# Fitting a minibinder to an Umbelopsis Nudix hydrolase

The chemical problem at this site was how to cover exposed hydrophobic side chains while accommodating the charged and polar groups around them. The target was a Nudix hydrolase domain-containing protein from Umbelopsis, possibly a single domain of it, and the binder was a helical protein of 69 residues. All structures and binding outcomes here were computed, and none came from an assay.

Target sequence: MTIFSRNKSSSKADEPQYISGRNMPASNGQEESSDKKKKDSDKKDKATDKKEKTPAYKIVCLPLDTRSGRVLLVNKSENSNNWVLPKTDDAEVPQPEATAHAIAANIVGVEGRLTNHIGEFTQSGKKRVKAYVNAYEFQVMNILSEYQCKESRGRRWFTYVEAMHILSDKPFQQNILRKASIAPKF

Starting binder: QKISLKELKKIIRNLLKILEIEKKDLSKEELKKAGEEAAKYIRENYPNFGGIEKFVEAFKKEFEKIKNQ

This is the structural model for those sequences.
Amino acid sequence: MTIFSRNKSSSKADEPQYISGRNMPASNGQEESSDKKKKDSDKKDKATDKKEKTPAYKIVCLPLDTRSGRVLLVNKSENSNNWVLPKTDDAEVPQPEATAHAIAANIVGVEGRLTNHIGEFTQSGKKRVKAYVNAYEFQVMNILSEYQCKESRGRRWFTYVEAMHILSDKPFQQNILRKASIAPKF
Amino acid sequence: QKISLKELKKIIRNLLKILEIEKKDLSKEELKKAGEEAAKYIRENYPNFGGIEKFVEAFKKEFEKIKNQ
Repeated sequence: MTIFSRNKSSSKADEPQYISGRNMPASNGQEESSDKKKKDSDKKDKATDKKEKTPAYKIVCLPLDTRSGRVLLVNKSENSNNWVLPKTDDAEVPQPEATAHAIAANIVGVEGRLTNHIGEFTQSGKKRVKAYVNAYEFQVMNILSEYQCKESRGRRWFTYVEAMHILSDKPFQQNILRKASIAPKF
Repeated sequence: QKISLKELKKIIRNLLKILEIEKKDLSKEELKKAGEEAAKYIRENYPNFGGIEKFVEAFKKEFEKIKNQ
């Protein structure tokens, strides 16, 4: 057992095949940290009002094991403690379901099937919608040992409550996960 | 693994918030299910903690305590 699993990055998923190599490059899936950077962008918005007419379109894919109530998260880089929901950085997504499959296969390294469109979530700024995010559930059936982001982004299973805890600084992502089928209902 | 009673109560209170049940009226069965869901966190993060039944009992007690506040 390594110190890394002890660090309470907190996945003890039944299949610990993650964190196998170096991770590069970090994608700009740092939307939560960009909240802090966006205060500078807010100053620029007055100079570029035309550009802000068109919201970004993003896709989130939630790879699930519904029997155990777990979700695969990815980190921003292989040794990062910054875990996020798997998502695309593309501003325009002409085929959202195909994109969700591609996130699963290429970023997370899993095979399976889409099972549900959770819904569309809105990232709002003060005066406009900044992005529409469509979130999909993906039933994992096979874990791939080779895939595009294998050496750039780690992957790890989290239970629902673990994932909600690790997403505490990312309330928008928590809102998506809260609507997923693994969210317990009482 | 050895967790003090005070630490356990703190962990349970966080889990009540995550599960969004702090002020809900739950049936006995619903509360049992909530405790079992919360116990998954203990199994994953404190694997040497013994007695899932003892955890669920402590969870129920803390739930009732918070509900009555």

The site comprised a helical surface bearing the target's Val161, Glu162, Met164 and His165, the nearby Thr159 and Arg178, and a tail running from Pro184 to Phe186. The binder met it with its first two helices and the loop between them. Each trial was built on the best design so far, called the reference, and compared with it.

## The binder's loop and second helix

Trial 1 introduced p.Lys24Phe in the binder's loop, where the lysine only grazed the target's Phe186. Following this mutation, the complex showed severely impaired predicted binding, and the reference was unchanged. The variant could not be placed with confidence, so the cause was unclear, but an aromatic ring near Phe186 was evidently not enough to make a useful pair.

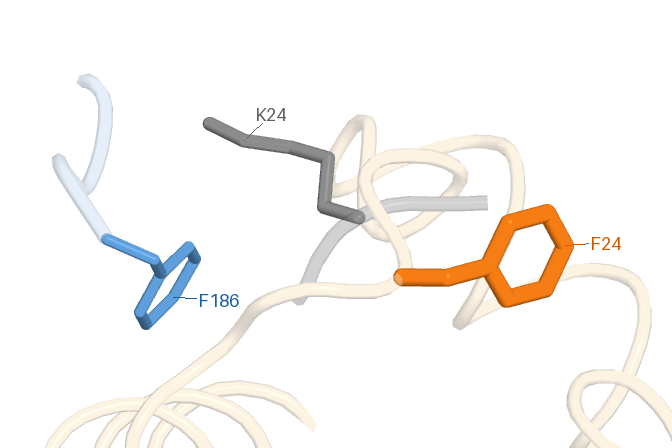
The p.Lys24Phe variant laid onto the earlier pose near target Phe186, with the old side chain gray, the new one orange and target residues blue. The close-ups each come from a single predicted structure, whose polar contacts are dashed; some don't hold up in repeat predictions, and the text doesn't count them.

Trial 2 made p.Glu44Ala in the second helix. The glutamate formed a salt bridge with the target's Arg70 but also lay close to the like-charged Glu162. With alanine in place, the binder was predicted to outperform the reference, and replaced it. The pose shifted, and Ala44 packed against Glu162. Relief from repulsion between two carboxylates probably outweighed the lost salt bridge.

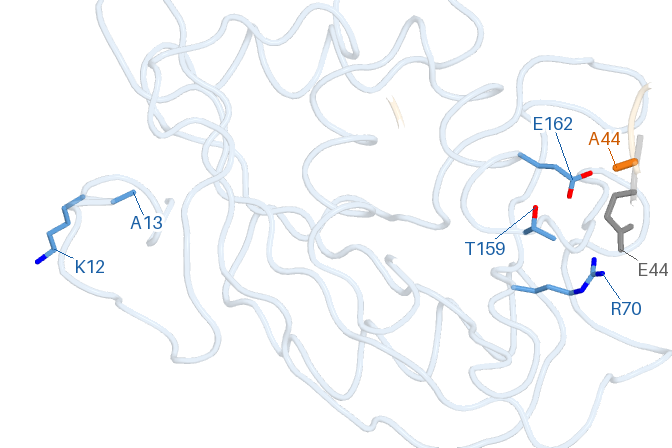
The p.Glu44Ala site with target Arg70, Thr159 and Glu162.

Trial 3 changed the next residue with p.Asn45Gln. The asparagine had hydrogen-bonded to the target's Glu162 at the start, but now scarcely reached it. The modelled interaction gained strength, and this variant became the reference. Gln45 restored the hydrogen bond, presumably because its extra methylene carried the amide far enough. Elsewhere, the target's Phe186 gained contact with binder Glu37 and lost it with Ile21.

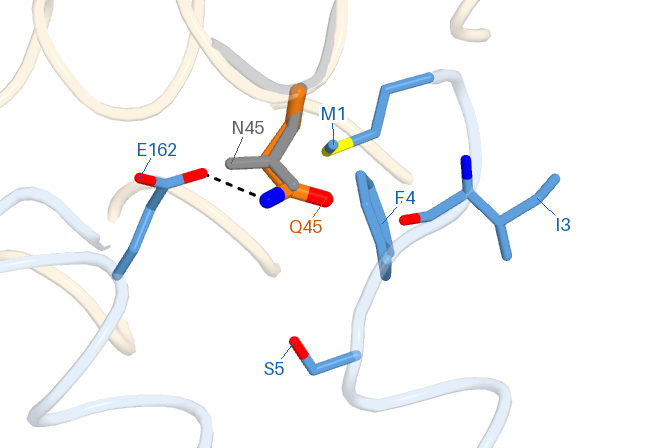
The p.Asn45Gln site and target Glu162, with the old binder laid onto the new pose.

Trial 4 combined p.Lys33Arg/p.Tyr41Phe, both in the second helix. Lys33 lay against the target's Phe186, and Tyr41 against Val161, Glu162 and His165. The variant was expected to associate more readily than the reference, so both mutations were carried forward. In a shifted pose, Arg33 kept the Phe186 contact and added a hydrogen bond to the backbone of the target's Lys185, while Phe41 retained the tyrosine's partners. The guanidinium may have secured the tail, and removing the hydroxyl may have eased burial of the ring, but neither mutation was tested alone.

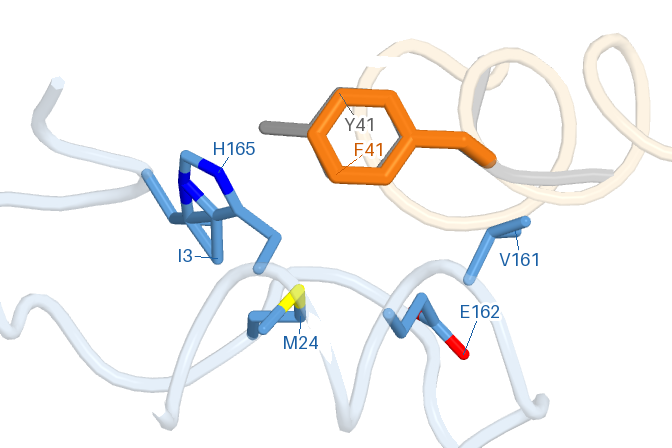
The p.Tyr41Phe site with target Val161, Glu162 and His165, the old binder laid onto the new pose.

Trial 5 made p.Gly35Ala, at a position in the same helix with no persistent target contact. Predicted binding was essentially unchanged, and the glycine stayed. Ala35 made no lasting contact either. Alanine generally suits a helix better than glycine, but any such benefit did not show in the outcome.

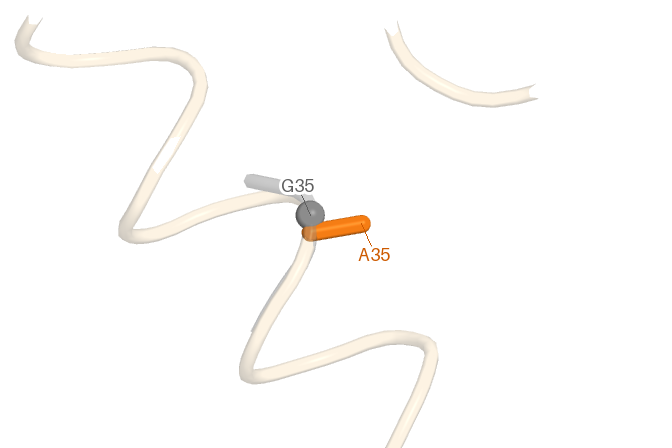
The p.Gly35Ala site, with no target residue close enough to be drawn.

## Around the target's Val161 and Phe186

Trial 6 paired p.Leu15Tyr/p.Phe41Met. Leu15, in the first helix, rested on the target's Val161, while Phe41 covered Val161, Glu162 and His165. With both mutations in place, the binder fell far short of the reference in the prediction, and neither was kept. No reliable pose emerged. Altering two neighbours of Val161 at once may have spoiled their fit around it, though the loss could not be assigned to either.

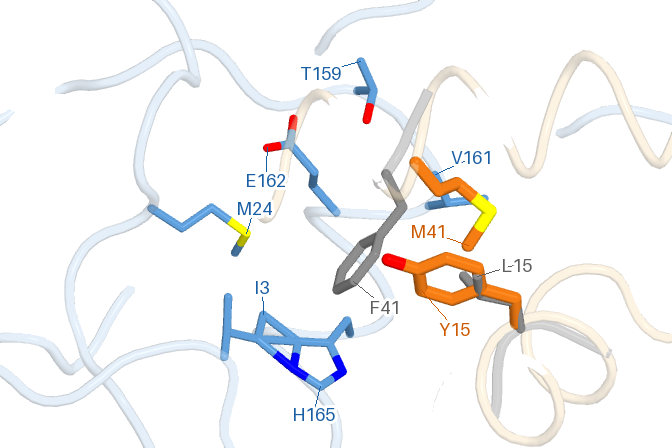
The p.Leu15Tyr/p.Phe41Met variant laid onto the earlier pose, with target Val161, Glu162 and His165.

Trial 7 introduced p.Ala34Thr, where the alanine's methyl group met the target's Phe186. The computed interaction lost a great deal of strength, and alanine was retained. Thr34 still touched Phe186, but the binder adopted a different pose. A larger, β-branched side chain with a hydroxyl probably could not occupy the same space beside the ring.

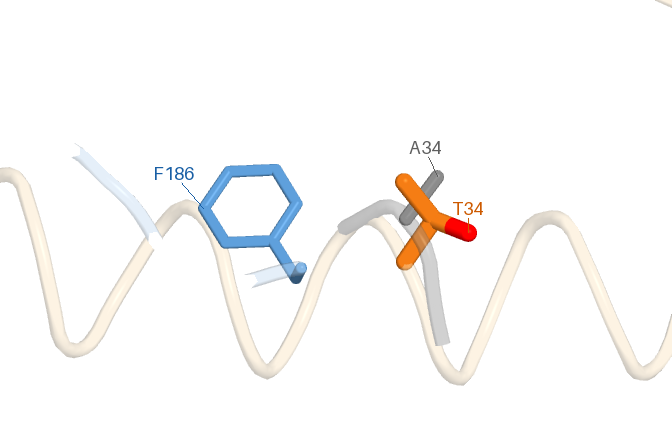
The p.Ala34Thr site and target Phe186, with the old binder laid onto the new pose.

## Away from the centre of the interface

Trial 8 combined p.Ile11Glu/p.Lys24Glu. Ile11, in the first helix, had no consistent target contact, and Lys24 only brushed the target's Phe186. The variant was predicted to associate far less readily, and was dropped. Its placement was uncertain. A charge replacing Ile11 might have disturbed the binder's own packing, but position 24 had already proved sensitive, so either mutation could have been responsible.

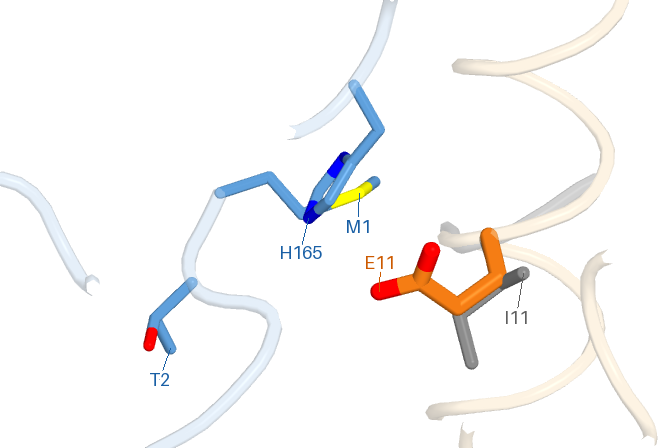
The p.Ile11Glu site laid onto the earlier pose, with target Met1, Thr2 and His165.

Trial 9 made p.Ile3Leu/p.Val56Lys, in the binder's N-terminal loop and third helix, where neither residue regularly touched the target. Following these mutations, modelled binding stayed about level, and the reference stood. The new side chains also remained clear of the interface. The pose shifted and brought binder Leu26 against the target's Phe186, without an evident net benefit.

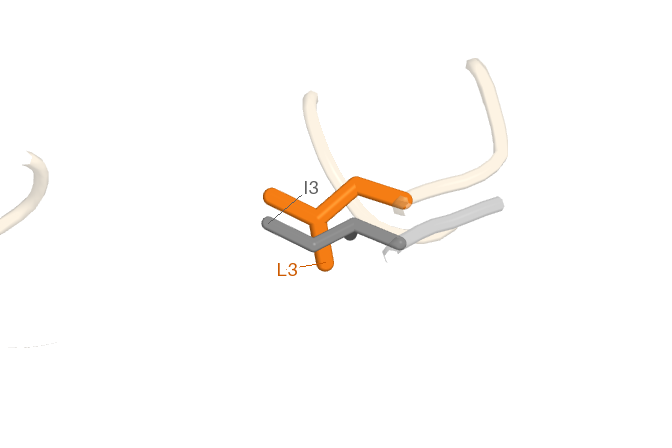
The p.Ile3Leu site, with no target residue near enough to be drawn.

## Along the target's Thr159 to His165 stretch

Trial 10 reversed a charge in the second helix with p.Lys40Glu. The lysine had packed against the target's Thr159. With glutamate there, the binder was predicted to underperform the reference, and the mutation was set aside. Glu40 hardly reached Thr159, and the pose shifted, letting binder Lys24 hydrogen-bond to the backbone of the target's Phe186. Lysine's reach or positive charge may have mattered, and the new bond did not compensate.

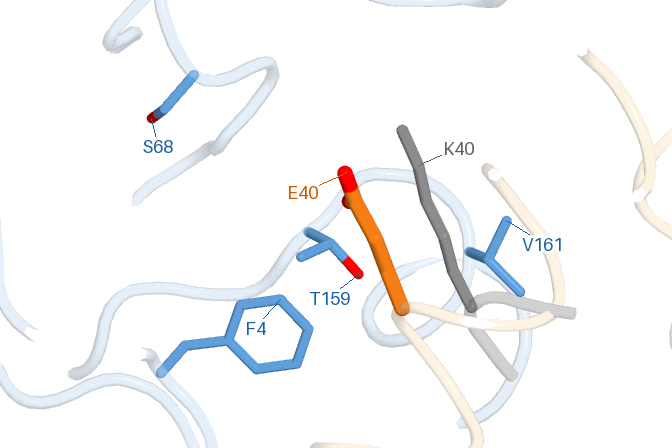
The p.Lys40Glu site with target Ser68, Thr159 and Val161.

Trial 11 made p.Asn14Ile in the first helix, where the asparagine hydrogen-bonded to the target's His165. The predicted interaction lost strength against the reference, so asparagine remained. Ile14 lay against Val161 and His165 in a different pose. The directional hydrogen bond may have helped set the helix's position in a way that hydrophobic contact could not.

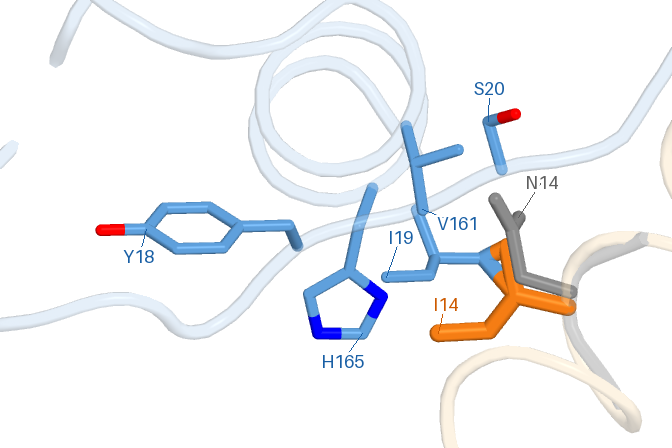
The p.Asn14Ile site with target Val161 and His165, the old binder laid onto the new pose.

Trial 12 introduced p.Phe41Leu, replacing the ring that covered the target's Val161, Glu162 and His165. The variant was expected to associate about as readily as the reference, which kept its phenylalanine. Leu41 touched the same residues, although binder Gln45 lost its hydrogen bond to Glu162. This suggested that hydrophobic coverage mattered more here than aromaticity.

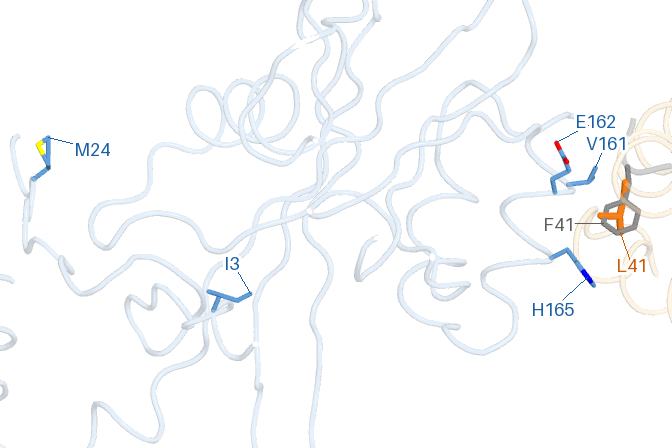
The p.Phe41Leu site with target Val161, Glu162 and His165.

## The two helices and their target contacts

Trial 13 made p.Glu37Ala, shortening a second-helix side chain that lay along the target's Pro184 and Phe186. The complex showed impaired predicted binding, and the mutation was not kept. Ala37 only skimmed Val161, and the pose shifted. Binder Asn14 lost its hydrogen bond to His165, Leu15 left Val161, and Ala44 left Glu162. Binder Lys24 gained a hydrogen bond to the Phe186 backbone, but Lys40 approached the target's like-charged Arg70. Glutamate's methylenes had probably served as packing that helped seat the whole binder.

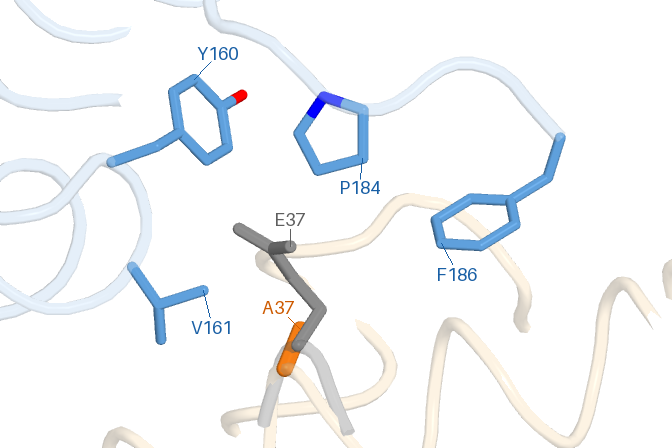
The p.Glu37Ala site with target Tyr160, Val161, Pro184 and Phe186.

Trial 14 introduced p.Leu15Trp at the first helix's contact with the target's Val161. With tryptophan in place, the binder ranked far below the reference in computed binding, and leucine stayed. No dependable pose was found. The indole was probably too large for this position, an interpretation consistent with the earlier double mutant carrying Tyr15.

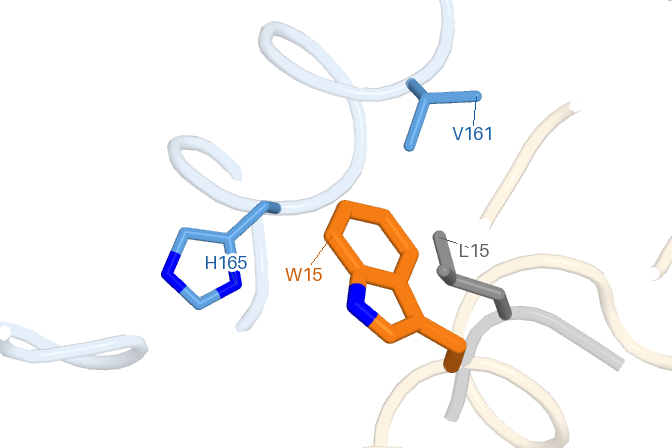
The p.Leu15Trp site with target Val161 and His165.

## Edges at the target's Arg178, Thr159 and tail

Trial 15 made p.Glu20Gln in the binder's loop. The glutamate both packed against the target's Arg178 and formed a salt bridge with it. The modelled interaction kept about the same strength, and the reference was unchanged. Gln20 preserved the packing and hydrogen-bonded to the arginine, suggesting that a polar partner of this shape sufficed without a formal charge.

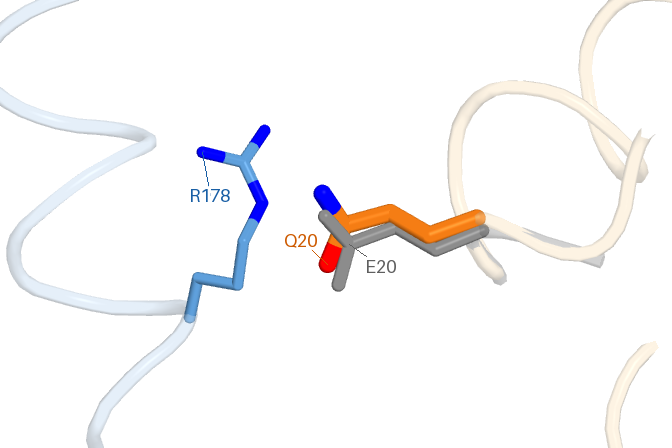
The p.Glu20Gln site with target Arg178.

Trial 16 introduced p.Lys40Met at the lysine lying against the target's Thr159. The variant was predicted to associate much less readily, and was discarded. Met40 still packed on Thr159, and binder Lys24 gained a hydrogen bond to the Phe186 backbone, but Leu15 and Leu19 both lost the target's Val161. Since glutamate had also fared worse here, lysine's positive charge seemed the likeliest missing feature, though no direct contact explained its value.

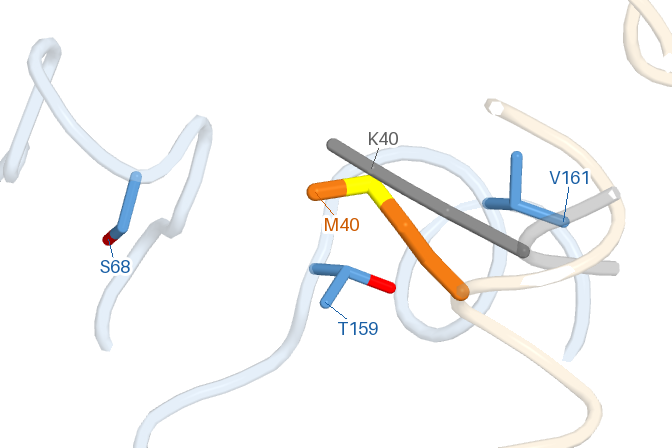
The p.Lys40Met site with target Ser68, Thr159 and Val161.

Trial 17 made p.Glu20Trp, replacing the salt-bridge partner of the target's Arg178. Following this mutation, predicted binding was severely impaired, and glutamate was retained. Trp20 packed against the arginine without a polar bond. Binder Leu15 lost Val161, and Arg33 lost its hydrogen bond to the Lys185 backbone. Because glutamine had been tolerated, bulk or the missing hydrogen bond was a more plausible cause than the lost charge.

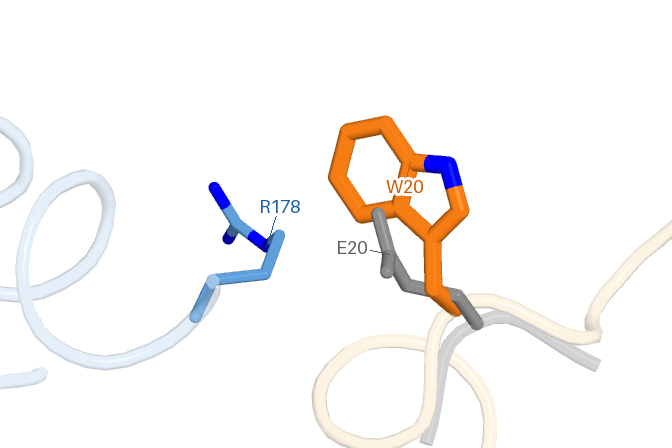
The p.Glu20Trp site with target Arg178.

Trial 18 introduced p.Glu30Trp in the second helix, where the glutamate rested against the target's Phe186. The binder was predicted to underperform the reference by a wide margin, and the mutation was not adopted. The model gave no trustworthy placement, so crowding of the target's tail by the indole remained only a conjecture.

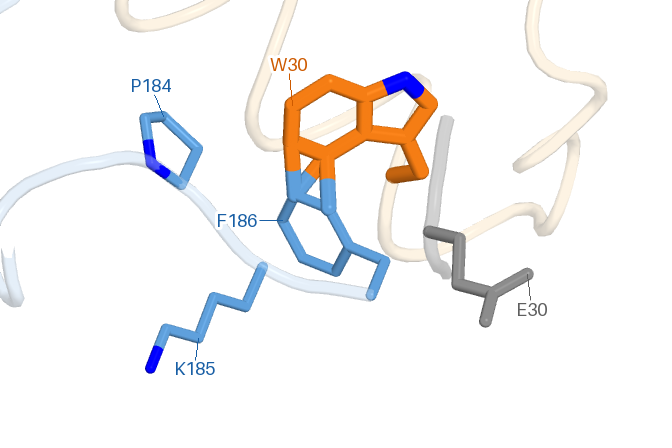
The p.Glu30Trp site with target Pro184, Lys185 and Phe186.

## What the site asks of a binder

The best design was the reference established in trial 4, carrying p.Lys33Arg/p.Tyr41Phe/p.Glu44Ala/p.Asn45Gln. Its predicted binding was far better than that of the start, and its interface was modelled with confidence.

Final binder: QKISLKELKKIIRNLLKILEIEKKDLSKEELKRAGEEAAKFIRAQYPNFGGIEKFVEAFKKEFEKIKNQ

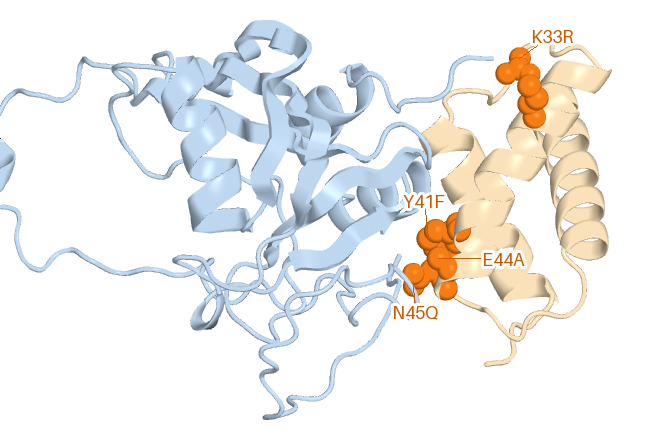
The whole final complex, with the target pale blue, the binder pale orange and side chains that differ from the start as orange spheres.

The predictions favored close packing around two target residues. Val161 was covered by binder Leu15, Ile18, Leu19 and a hydrophobic residue at 41, where phenylalanine and leucine served about equally. Phe186 was surrounded by binder Leu19, Ile21, Glu30, Arg33, Ala34 and Glu37, with a preference for a small side chain at 34 and a longer one at 37.

Around those patches, the predictions favored polar groups of suitable reach: binder Asn14 for the target's His165, Gln45 for Glu162, and glutamate or glutamine at 20 for Arg178. They also preferred lysine at 40 beside Thr159 and a small neutral residue at 44. Arg33 reached the Lys185 backbone, although its benefit was seen only together with Phe41.

The features to avoid, by these predictions, were an acid at binder position 44 close to the target's Glu162, a hydrophobic replacement for Asn14 or Lys40, and added bulk at 34. Large aromatics were disfavored most consistently, with every one introduced at binder position 15, 20, 24 or 30 accompanying a steep fall in predicted binding.